Notebook on a nanobody against an iron-containing redox enzyme family protein

The target was an iron-containing redox enzyme family protein from Sessilibacter corallicola, possibly a single domain of it.

Target sequence: MAETAFIDELNVLVKNRWESIYKGAFFTYIGENQMDKDLYASFMYELYHYTRHNSINQAVAANATSPEDRGLLKFAYKHALEELGHENMVLADLKRVGVDPDVVVESLPLPPTNALTAFIYQTALNQGAKARLGYSFWAEDCYGYIDGLLTKIRTDLQLVDKDMSFFVAHSTIDEKHSEEVEEAIAGFVHTKEEMQAVAQVADTTLYLTGKLLDESLSRYLSGWSPKYLSSVDKAA

Starting nanobody, numbered sequentially: EVQLQASGGGLVQAGGSLRLSCAASRSLLDLYQTGWYRQAPGKQRELVASISNSGKTNYPDSVKGRFAISRDNAENTVYLQMNSLKPEDTAVYYCNTLTFPFRSFWGQGTQVTVSS

Folding the sequences together gives this model.
Amino acid sequence: MAETAFIDELNVLVKNRWESIYKGAFFTYIGENQMDKDLYASFMYELYHYTRHNSINQAVAANATSPEDRGLLKFAYKHALEELGHENMVLADLKRVGVDPDVVVESLPLPPTNALTAFIYQTALNQGAKARLGYSFWAEDCYGYIDGLLTKIRTDLQLVDKDMSFFVAHSTIDEKHSEEVEEAIAGFVHTKEEMQAVAQVADTTLYLTGKLLDESLSRYLSGWSPKYLSSVDKAA
Amino acid sequence: EVQLQASGGGLVQAGGSLRLSCAASRSLLDLYQTGWYRQAPGKQRELVASISNSGKTNYPDSVKGRFAISRDNAENTVYLQMNSLKPEDTAVYYCNTLTFPFRSFWGQGTQVTVSS
């Protein structure tokens, strides 16, 4: 089927982009060094900043989608609802390592994180839920690509599953969501133009995710640290 | 995929030494990092020593100066030399590697028991 061939093409594209990301500064650094709390916080700030938009930009995508694509609309509504509030898990995980979550909420995202969220909103607004499937395609199926990162978080920081609630929740949810994304692509992405848009969105959003990781490392190496809670603040 | 074969564990008196070996099924030069971890009963698995592709080593303070990681690229084997062993070093020791595309693979554990 042409849809099966397209899924295979997307898998190759995503794999090739991950290979480029692994050669970048972030993954090179954590392959050579132990991760500390400051580096963990640096990229987790950015994770908060782009994931806090996922529910809303999915709703924007639904609004821009043809009402005749009823199954795609149901997908978008369901995923928007299921993503709502997931950024609070990132804040909770940061608090578990002693970071003040109020400062995270008040912080500004790094330029690549701004570019990623702007690109997803523009995609959602102008192209609807079909094109946005490109973002979901890799984002809901990334755990095979970040397993080594999760190992380092667990072992370098001595964290357990309850300390990593965002990643644990998403390892389970993402498997089910990954199947639903592939079904939506097969069911609703048919023309060459639609396929090109999905592929471009997948590649661009993953590229920018790699850049925000690299920039979060640069921030850390310049001497940045998050604000940590005092003993009095932690009791509250 | 990478298979890791760990060996060299055993029973040793406090102050003694052991050498652990971890043979990898492919070239160590194709891996980001290879290392040793340990887990005592009721405790979390913790890093003991790691060696990166470039040869950089990392140790936690609890073993620094007593343990040394090394590698033999021709034999695709990583070694952990454990000296001045203490009863607190008693644990199951695991070999781990980080591969391209940054995935984690674990060998089977080998028991190290340090008697007082």
């Amino acid at each position: 089927m042409a849809e099966t061939a397209f899924i295979d093409e997307l898998n190759v594209l995503v794999k090739n982009r991950w290979e480029s990301i692994y050669k970048g500064a972030f993954f090179t650094y954590i392959g050579e060094n132990q991760m500390d709390k400051d580096l963990y916080a640096s990229f987790m700030y950015e994770l908060y900043h782009y994931t806090r938009h996922n529910s809303i930009n999915q709703a924007v995508a639904a609004n821009a989608t043809s009402p005749e694509d009823r199954g795609l609309l149901k997908f978008a509504y369901k995923h928007a609802l299921e993503e709502l509030g997931h950024e609070n898990m990132v804040l909770a995980d940061l608090k578990r390592v002693g970071v003040d979550p109020d400062v995270v909420v008040e912080s500004l995202p790094l330029p690549p994180t701004n570019a990623l969220t702007a690109f997803i909103y523009q995609t959602a607004l102008n192209q609807g839920a079909k094109a946005r499937l490109g973002y979901s395609f890799w984002a809901e199926d990334c755990y095979g690509y970040i397993d080594g990162l999760l190992t380092k978080i667990r072992t370098d920081l001595q964290l357990v599953d309850k300390d990593m609630s965002f990643f644990v929740a998403h390892s389970t949810i993402d498997e089910k969501h990954s199947e639903e994304v592939e079904e939506a692509i097969a069911g609703f992405v048919h023309t060459k133009e639609e396929m090109q848009a999905v592929a471009q969105v997948a590649d661009t959003t993953l590229y920018l995710t790699g850049k925000l990781l690299d920039e979060s490392l640069s921030r850390y190496l310049s001497g940045w640290s998050p604000k940590y809670l005092s003993s009095v603040d932690k009791a509250a | 995929e990478v298979q890791l074969q760990a060996s060299g564990g055993g029973l040793v008196q406090a102050g003694g030494s052991l050498r652990l070996s971890c043979a990898a099924s492919r070239s160590l030069l194709d891996l980001y990092q290879t290392g040793w971890y340990r887990q005592a009963p009721g405790k979390q698995r913790e890093l003991v020593a790691s060696i990166s592709n470039s040869g950089k080593t990392n140790y936690p303070d609890s073993v620094k100066g007593r343990f040394a990681i090394s590698r033999d690229n021709a034999e695709n084997t990583v070694y952990l030399q454990m000296n001045s062993l203490k009863p607190e070093d008693t644990a199951v020791y695991y070999c781990n590697t980080l591969t391209f595309p940054f995935r984690s693979f674990w060998g089977q554990g080998t028991q190290v028991t340090v008697s007082s």

The structures here were predicted by computer, and the verdicts on binding were computed from those structures; nothing was measured in a laboratory.

Round 1 took the starting design as the parent, the name used below for the best design so far. The mutation was F to W at position 102, in CDR3. F102 packed against the target's Y22, F27, I30, G148 and L149, and its backbone hydrogen-bonded with the backbone of G148. The variant was a poorer predicted binder, so the parent stayed. W102 kept the backbone bond and most of the packing, losing L149 while reaching G31 and K152. Those contacts don't explain the drop.

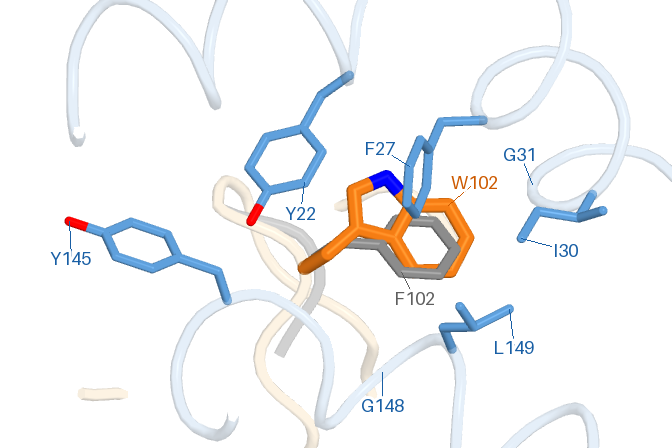
F to W at position 102, with the old side chain in gray, the new one in orange and target residues including Y22, F27, I30 and G148 in blue. Throughout, dashed lines are the polar contacts of just the one model drawn; the text counts only contacts that most of the models share.

Round 2 made two CDR3 mutations together, L to F at position 98 and F to V at position 100. In the parent, L98 rested on the target's G148 and K152, while F100 packed on E19 and Y22. Predicted binding was far weaker, and the parent was kept. The model couldn't settle on a reliable placement, so there were no new contacts to read. The pair also can't be separated: either change, or both, may have done the harm.

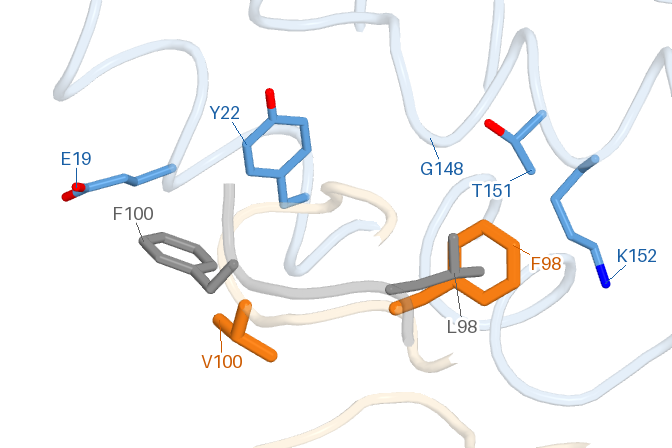
L to F at position 98 and F to V at position 100, near the target's E19, Y22, G148, T151 and K152.

Round 3 changed position 98 alone, L to I, starting from the same contacts with the target's G148 and K152. By the model, this variant was more likely to bind, and it became the new parent. I98 held both contacts and added T151, while the neighboring F102 now packed on K152 too. Isoleucine is as greasy as leucine but branches closer to the backbone, which probably suited this shallow stretch of helix better.

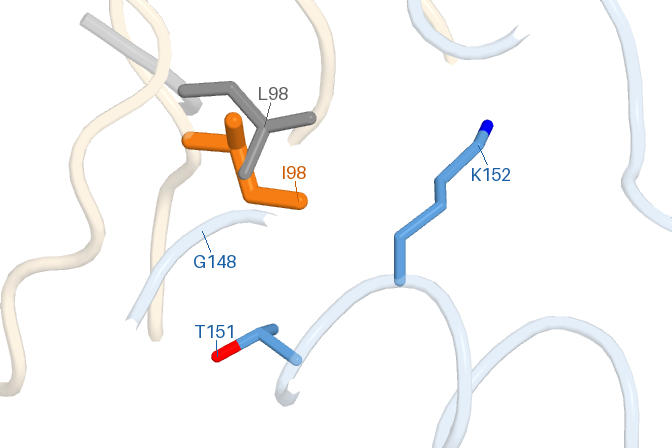
L to I at position 98, beside the target's G148, T151 and K152.

Round 4 tried I to M at position 98, where I98 touched the target's G148, T151 and K152. The result was a much poorer predicted binder, and the parent stood. M98 still met T151 and K152 but not G148, and the whole nanobody shifted. The side chains of the binder's Q33 and Y37 lost their hydrogen bonds to the target's T155. Methionine is long and flexible, so it probably held this spot less firmly than the branched isoleucine.

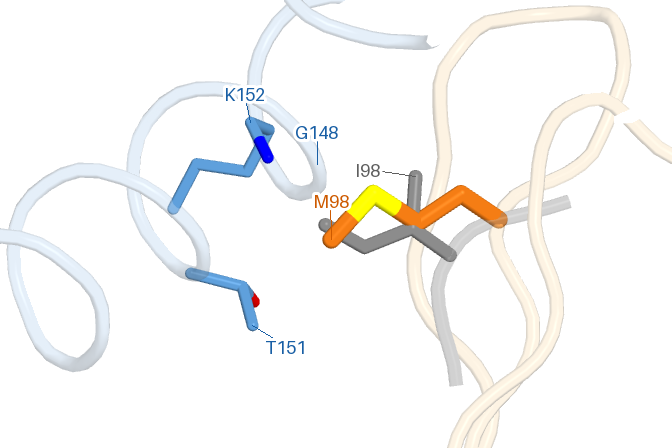
I to M at position 98, beside the target's G148, T151 and K152.

Round 5 moved to position 101 in CDR3, P to L. P101 was a compact residue packed on the target's Y22. Predicted binding fell sharply, and the parent was retained. No trustworthy placement came out for L101, so its contacts are unknown. The likeliest reading is that the larger side chain didn't fit where proline had sat.

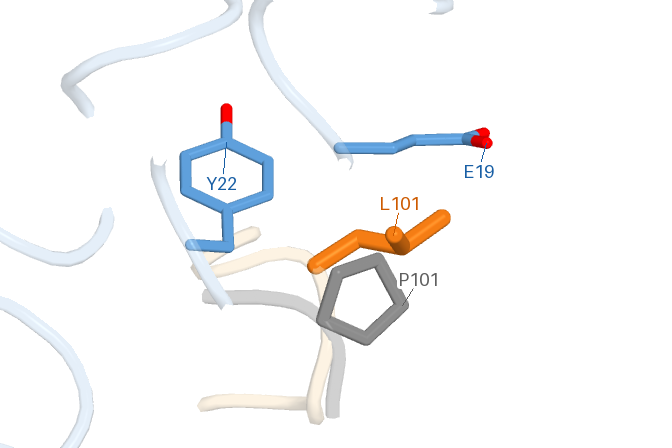
P to L at position 101, near the target's E19 and Y22.

Round 6 paired P to H at position 101 with S to H at position 104. P101 packed on the target's Y22. S104 was busier: its backbone hydrogen-bonded to D147, its side chain hydrogen-bonded to T151, and it packed on D147. The double mutant was far less likely to bind, by the model, and was dropped. Its placement was too uncertain to interpret. Histidine is much bulkier than serine, which may have disturbed a close contact, but the two changes weren't tested apart.

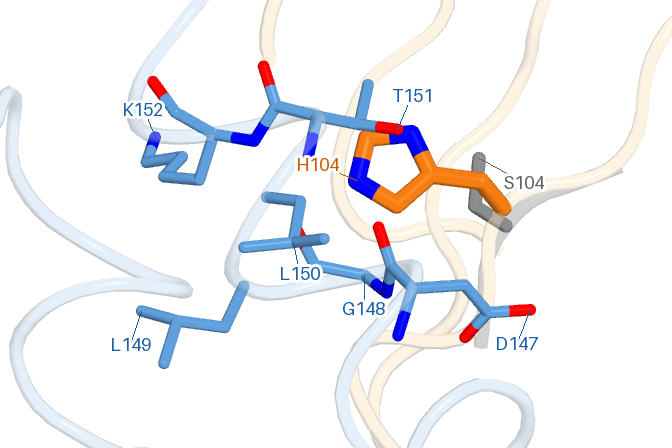
S to H at position 104, laid onto the earlier design's pose, near the target's D147, G148 and T151.

Round 7 returned to position 101 alone, this time P to I, again replacing the contact with the target's Y22. This was another much poorer predicted binder, and the parent was unchanged. Here too the model gave no dependable position for the new residue. Isoleucine is branched where leucine is not, yet both failed, which points to added bulk as the likely problem.

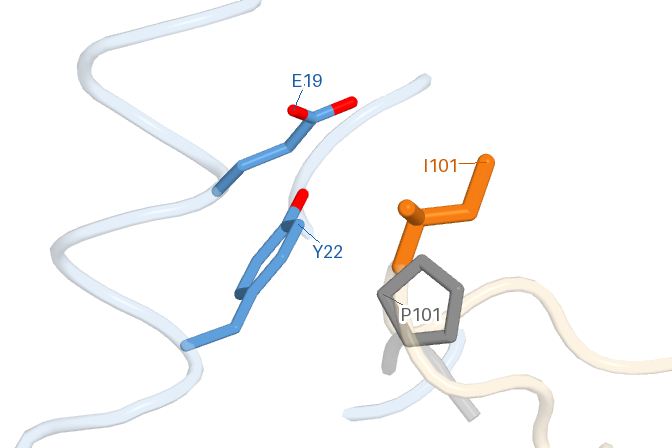
P to I at position 101, near the target's E19 and Y22.

Round 8 tested N to L at position 96, at the start of CDR3, where N96 only grazed the target's T151. Predicted binding was weaker, so the parent remained. L96 did pack on T151, but the nanobody shifted. Q33 and Y37 lost their hydrogen bonds to T155, while Y32 and Q33 gained new ones to backbone on F27 and G31. The extra greasy contact apparently didn't repay the displacement.

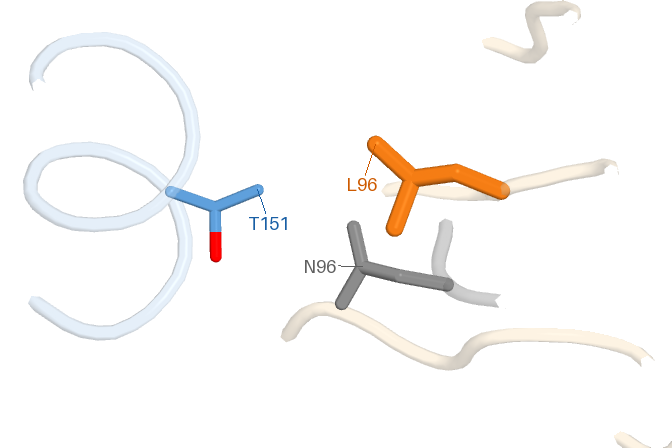
N to L at position 96, beside the target's T151.

Round 9 repeated F to W at position 102, now with I98 in the parent instead of L98. F102 packed on the target's Y22, F27, I30, G31, G148, L149 and K152. This time the mutant was a better predicted binder and became the parent. W102 kept all those contacts except L149 and formed a backbone-to-backbone hydrogen bond with G148. It came at a price: the binder's R103 lost its hydrogen bond to the backbone of G144 and its salt bridge with D147. Since only position 98 differed from round 1, the value of tryptophan seems to depend on that neighbor.

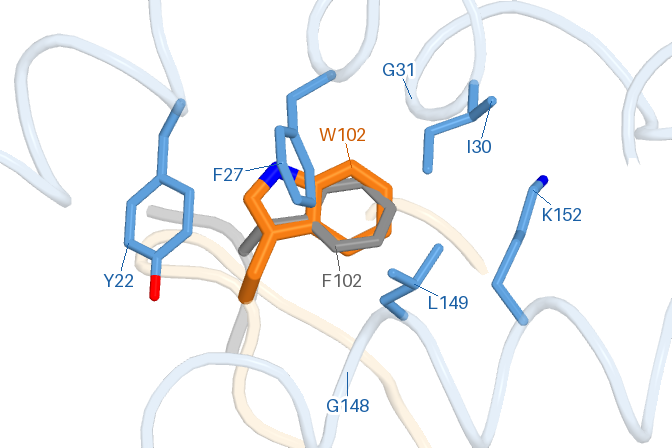
F to W at position 102, among the target's Y22, F27, I30, G31, G148, L149 and K152.

Round 10 combined T to V at position 34, in CDR1, with F to K at position 100. T34 had no steady contact with the target, while F100 packed on Y22. The double mutant was more likely to bind, by the model, and was carried forward. V34 still made no steady contact, and K100 let go of Y22. Elsewhere, R103 regained its hydrogen bond to the backbone of G144. These contacts don't show which mutation helped, or why.

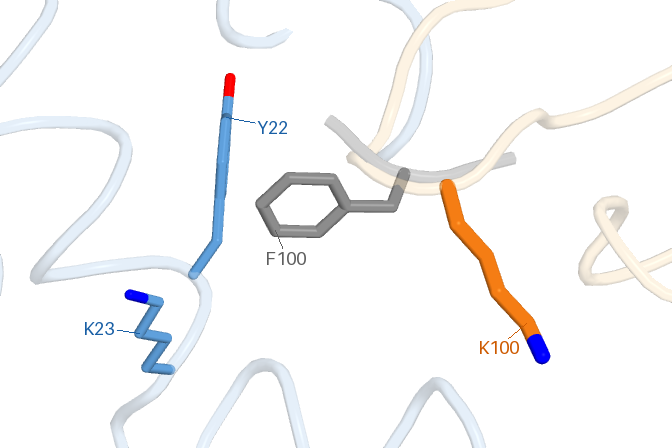
F to K at position 100, near the target's Y22 and K23.

Round 11 put phenylalanine at two adjacent positions, P to F at 101 and W to F at 102. P101 packed on the target's Y22, and W102 on Y22, F27, I30, G31, G148 and K152. Predicted binding was far weaker, and the parent held. F101 touched E19 as well as Y22, and F102 lost only K152, so local contact survived. Farther off, the binder's Q44 lost its contacts with K162. Crowding from two neighboring rings is possible, but the shares of blame can't be divided.

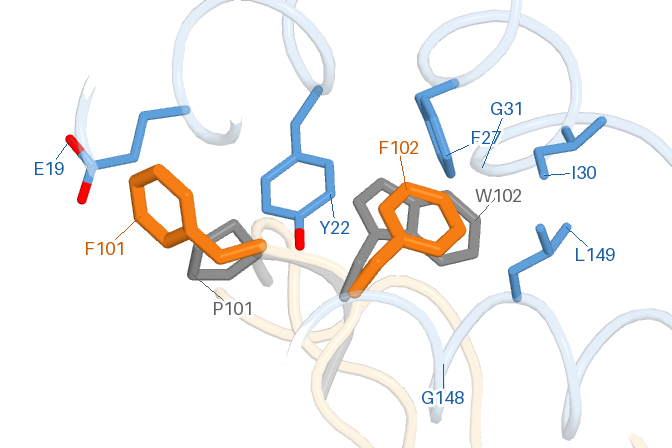
P to F at position 101 and W to F at position 102, near the target's E19, Y22, F27, I30 and G148.

Round 12 joined K to S at position 56, in CDR2, with P to S at position 101. K56 had no steady contact in this parent, and P101 packed on the target's Y22. The variant came out level with the parent, which was kept. S56 made no steady contact and S101 only brushed Y22. Serine is small, so it probably avoided the crowding suspected with larger residues at 101.

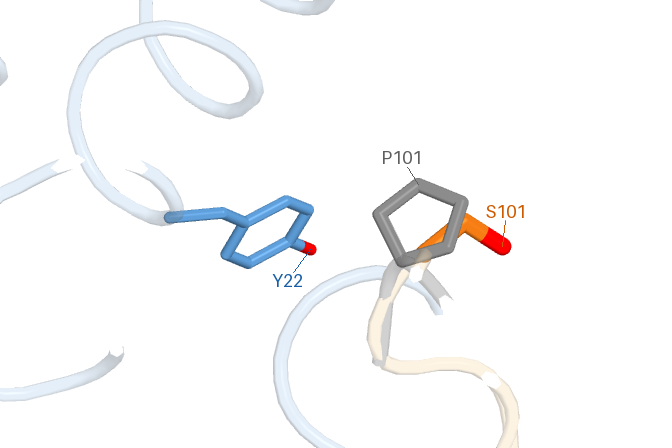
P to S at position 101, beside the target's Y22.

Round 13 changed W to L at position 102, removing the ring that packed on the target's Y22, F27, I30, G31, G148 and K152. The mutant was a poorer predicted binder, and the parent stayed. L102 still met F27, I30, G148 and K152 but lost Y22 and G31. A smaller, non-aromatic side chain probably covered too little of this greasy patch.

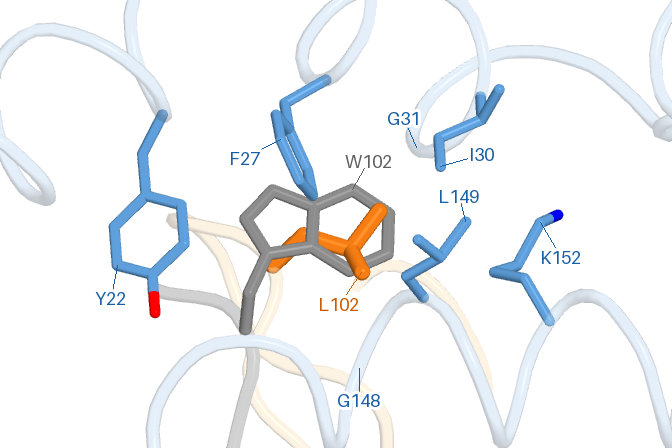
W to L at position 102, among the target's Y22, F27, I30, G31, G148 and K152.

Round 14 swapped R to K at position 103, where the side chain of R103 hydrogen-bonded to the backbone of the target's G144. Predicted binding was essentially unchanged, so the parent stood. K103 made the same hydrogen bond, and both residues carry a positive charge, which likely explains the tie.

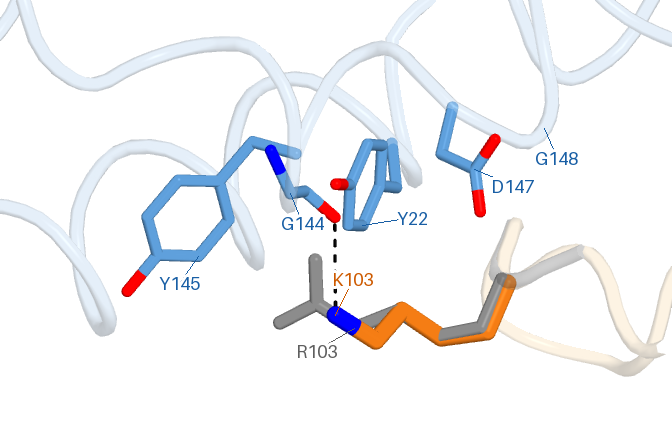
R to K at position 103, near the target's Y22, G144, Y145, D147 and G148.

The best design was therefore the parent from round 10, carrying T34V, L98I, F100K and F102W. By the model it was a far better binder than the starting nanobody.

Final design: EVQLQASGGGLVQAGGSLRLSCAASRSLLDLYQVGWYRQAPGKQRELVASISNSGKTNYPDSVKGRFAISRDNAENTVYLQMNSLKPEDTAVYYCNTITKPWRSFWGQGTQVTVSS

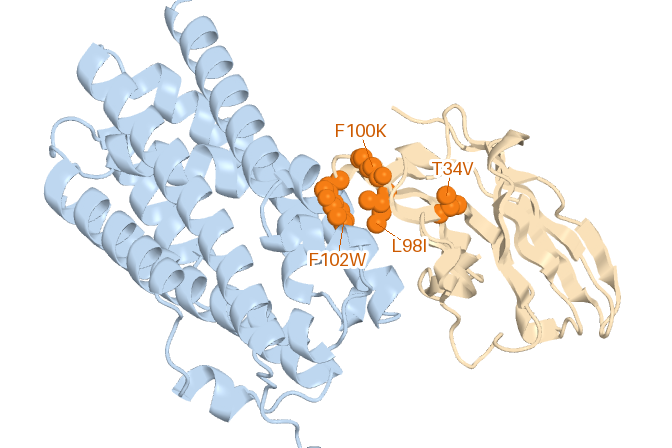
The whole final complex, with the target in pale blue, the binder in pale orange and the side chains that differ from the start as orange spheres.

For this target, the predictions favor a CDR3 that sets a broad aromatic residue at 102 against the patch formed by Y22, F27, I30, G31 and G148. Tryptophan did best there, but only once isoleucine was at 98; leucine at 102 was worse. Position 98 wants a compact, branched, greasy side chain against G148, T151 and K152. Methionine was much worse, and phenylalanine failed in a pair that was never split.

Position 101 should stay small. Leucine and isoleucine each failed alone, histidine and phenylalanine failed alongside other changes, and serine was tolerated together with K56S. At 103, either arginine or lysine served, reaching the backbone of G144. S104 is worth keeping for its bonds to D147 and T151, though its replacement was tested only alongside a change at 101. N96 is better left polar than made into leucine. Lysine at 100 and valine at 34 are favored only as a pair. Around the edge, Q33 and Y37 hydrogen-bond to T155 and Q44 meets K162; two of the poorer variants lost all of these contacts, so mutations that shift the nanobody are best avoided.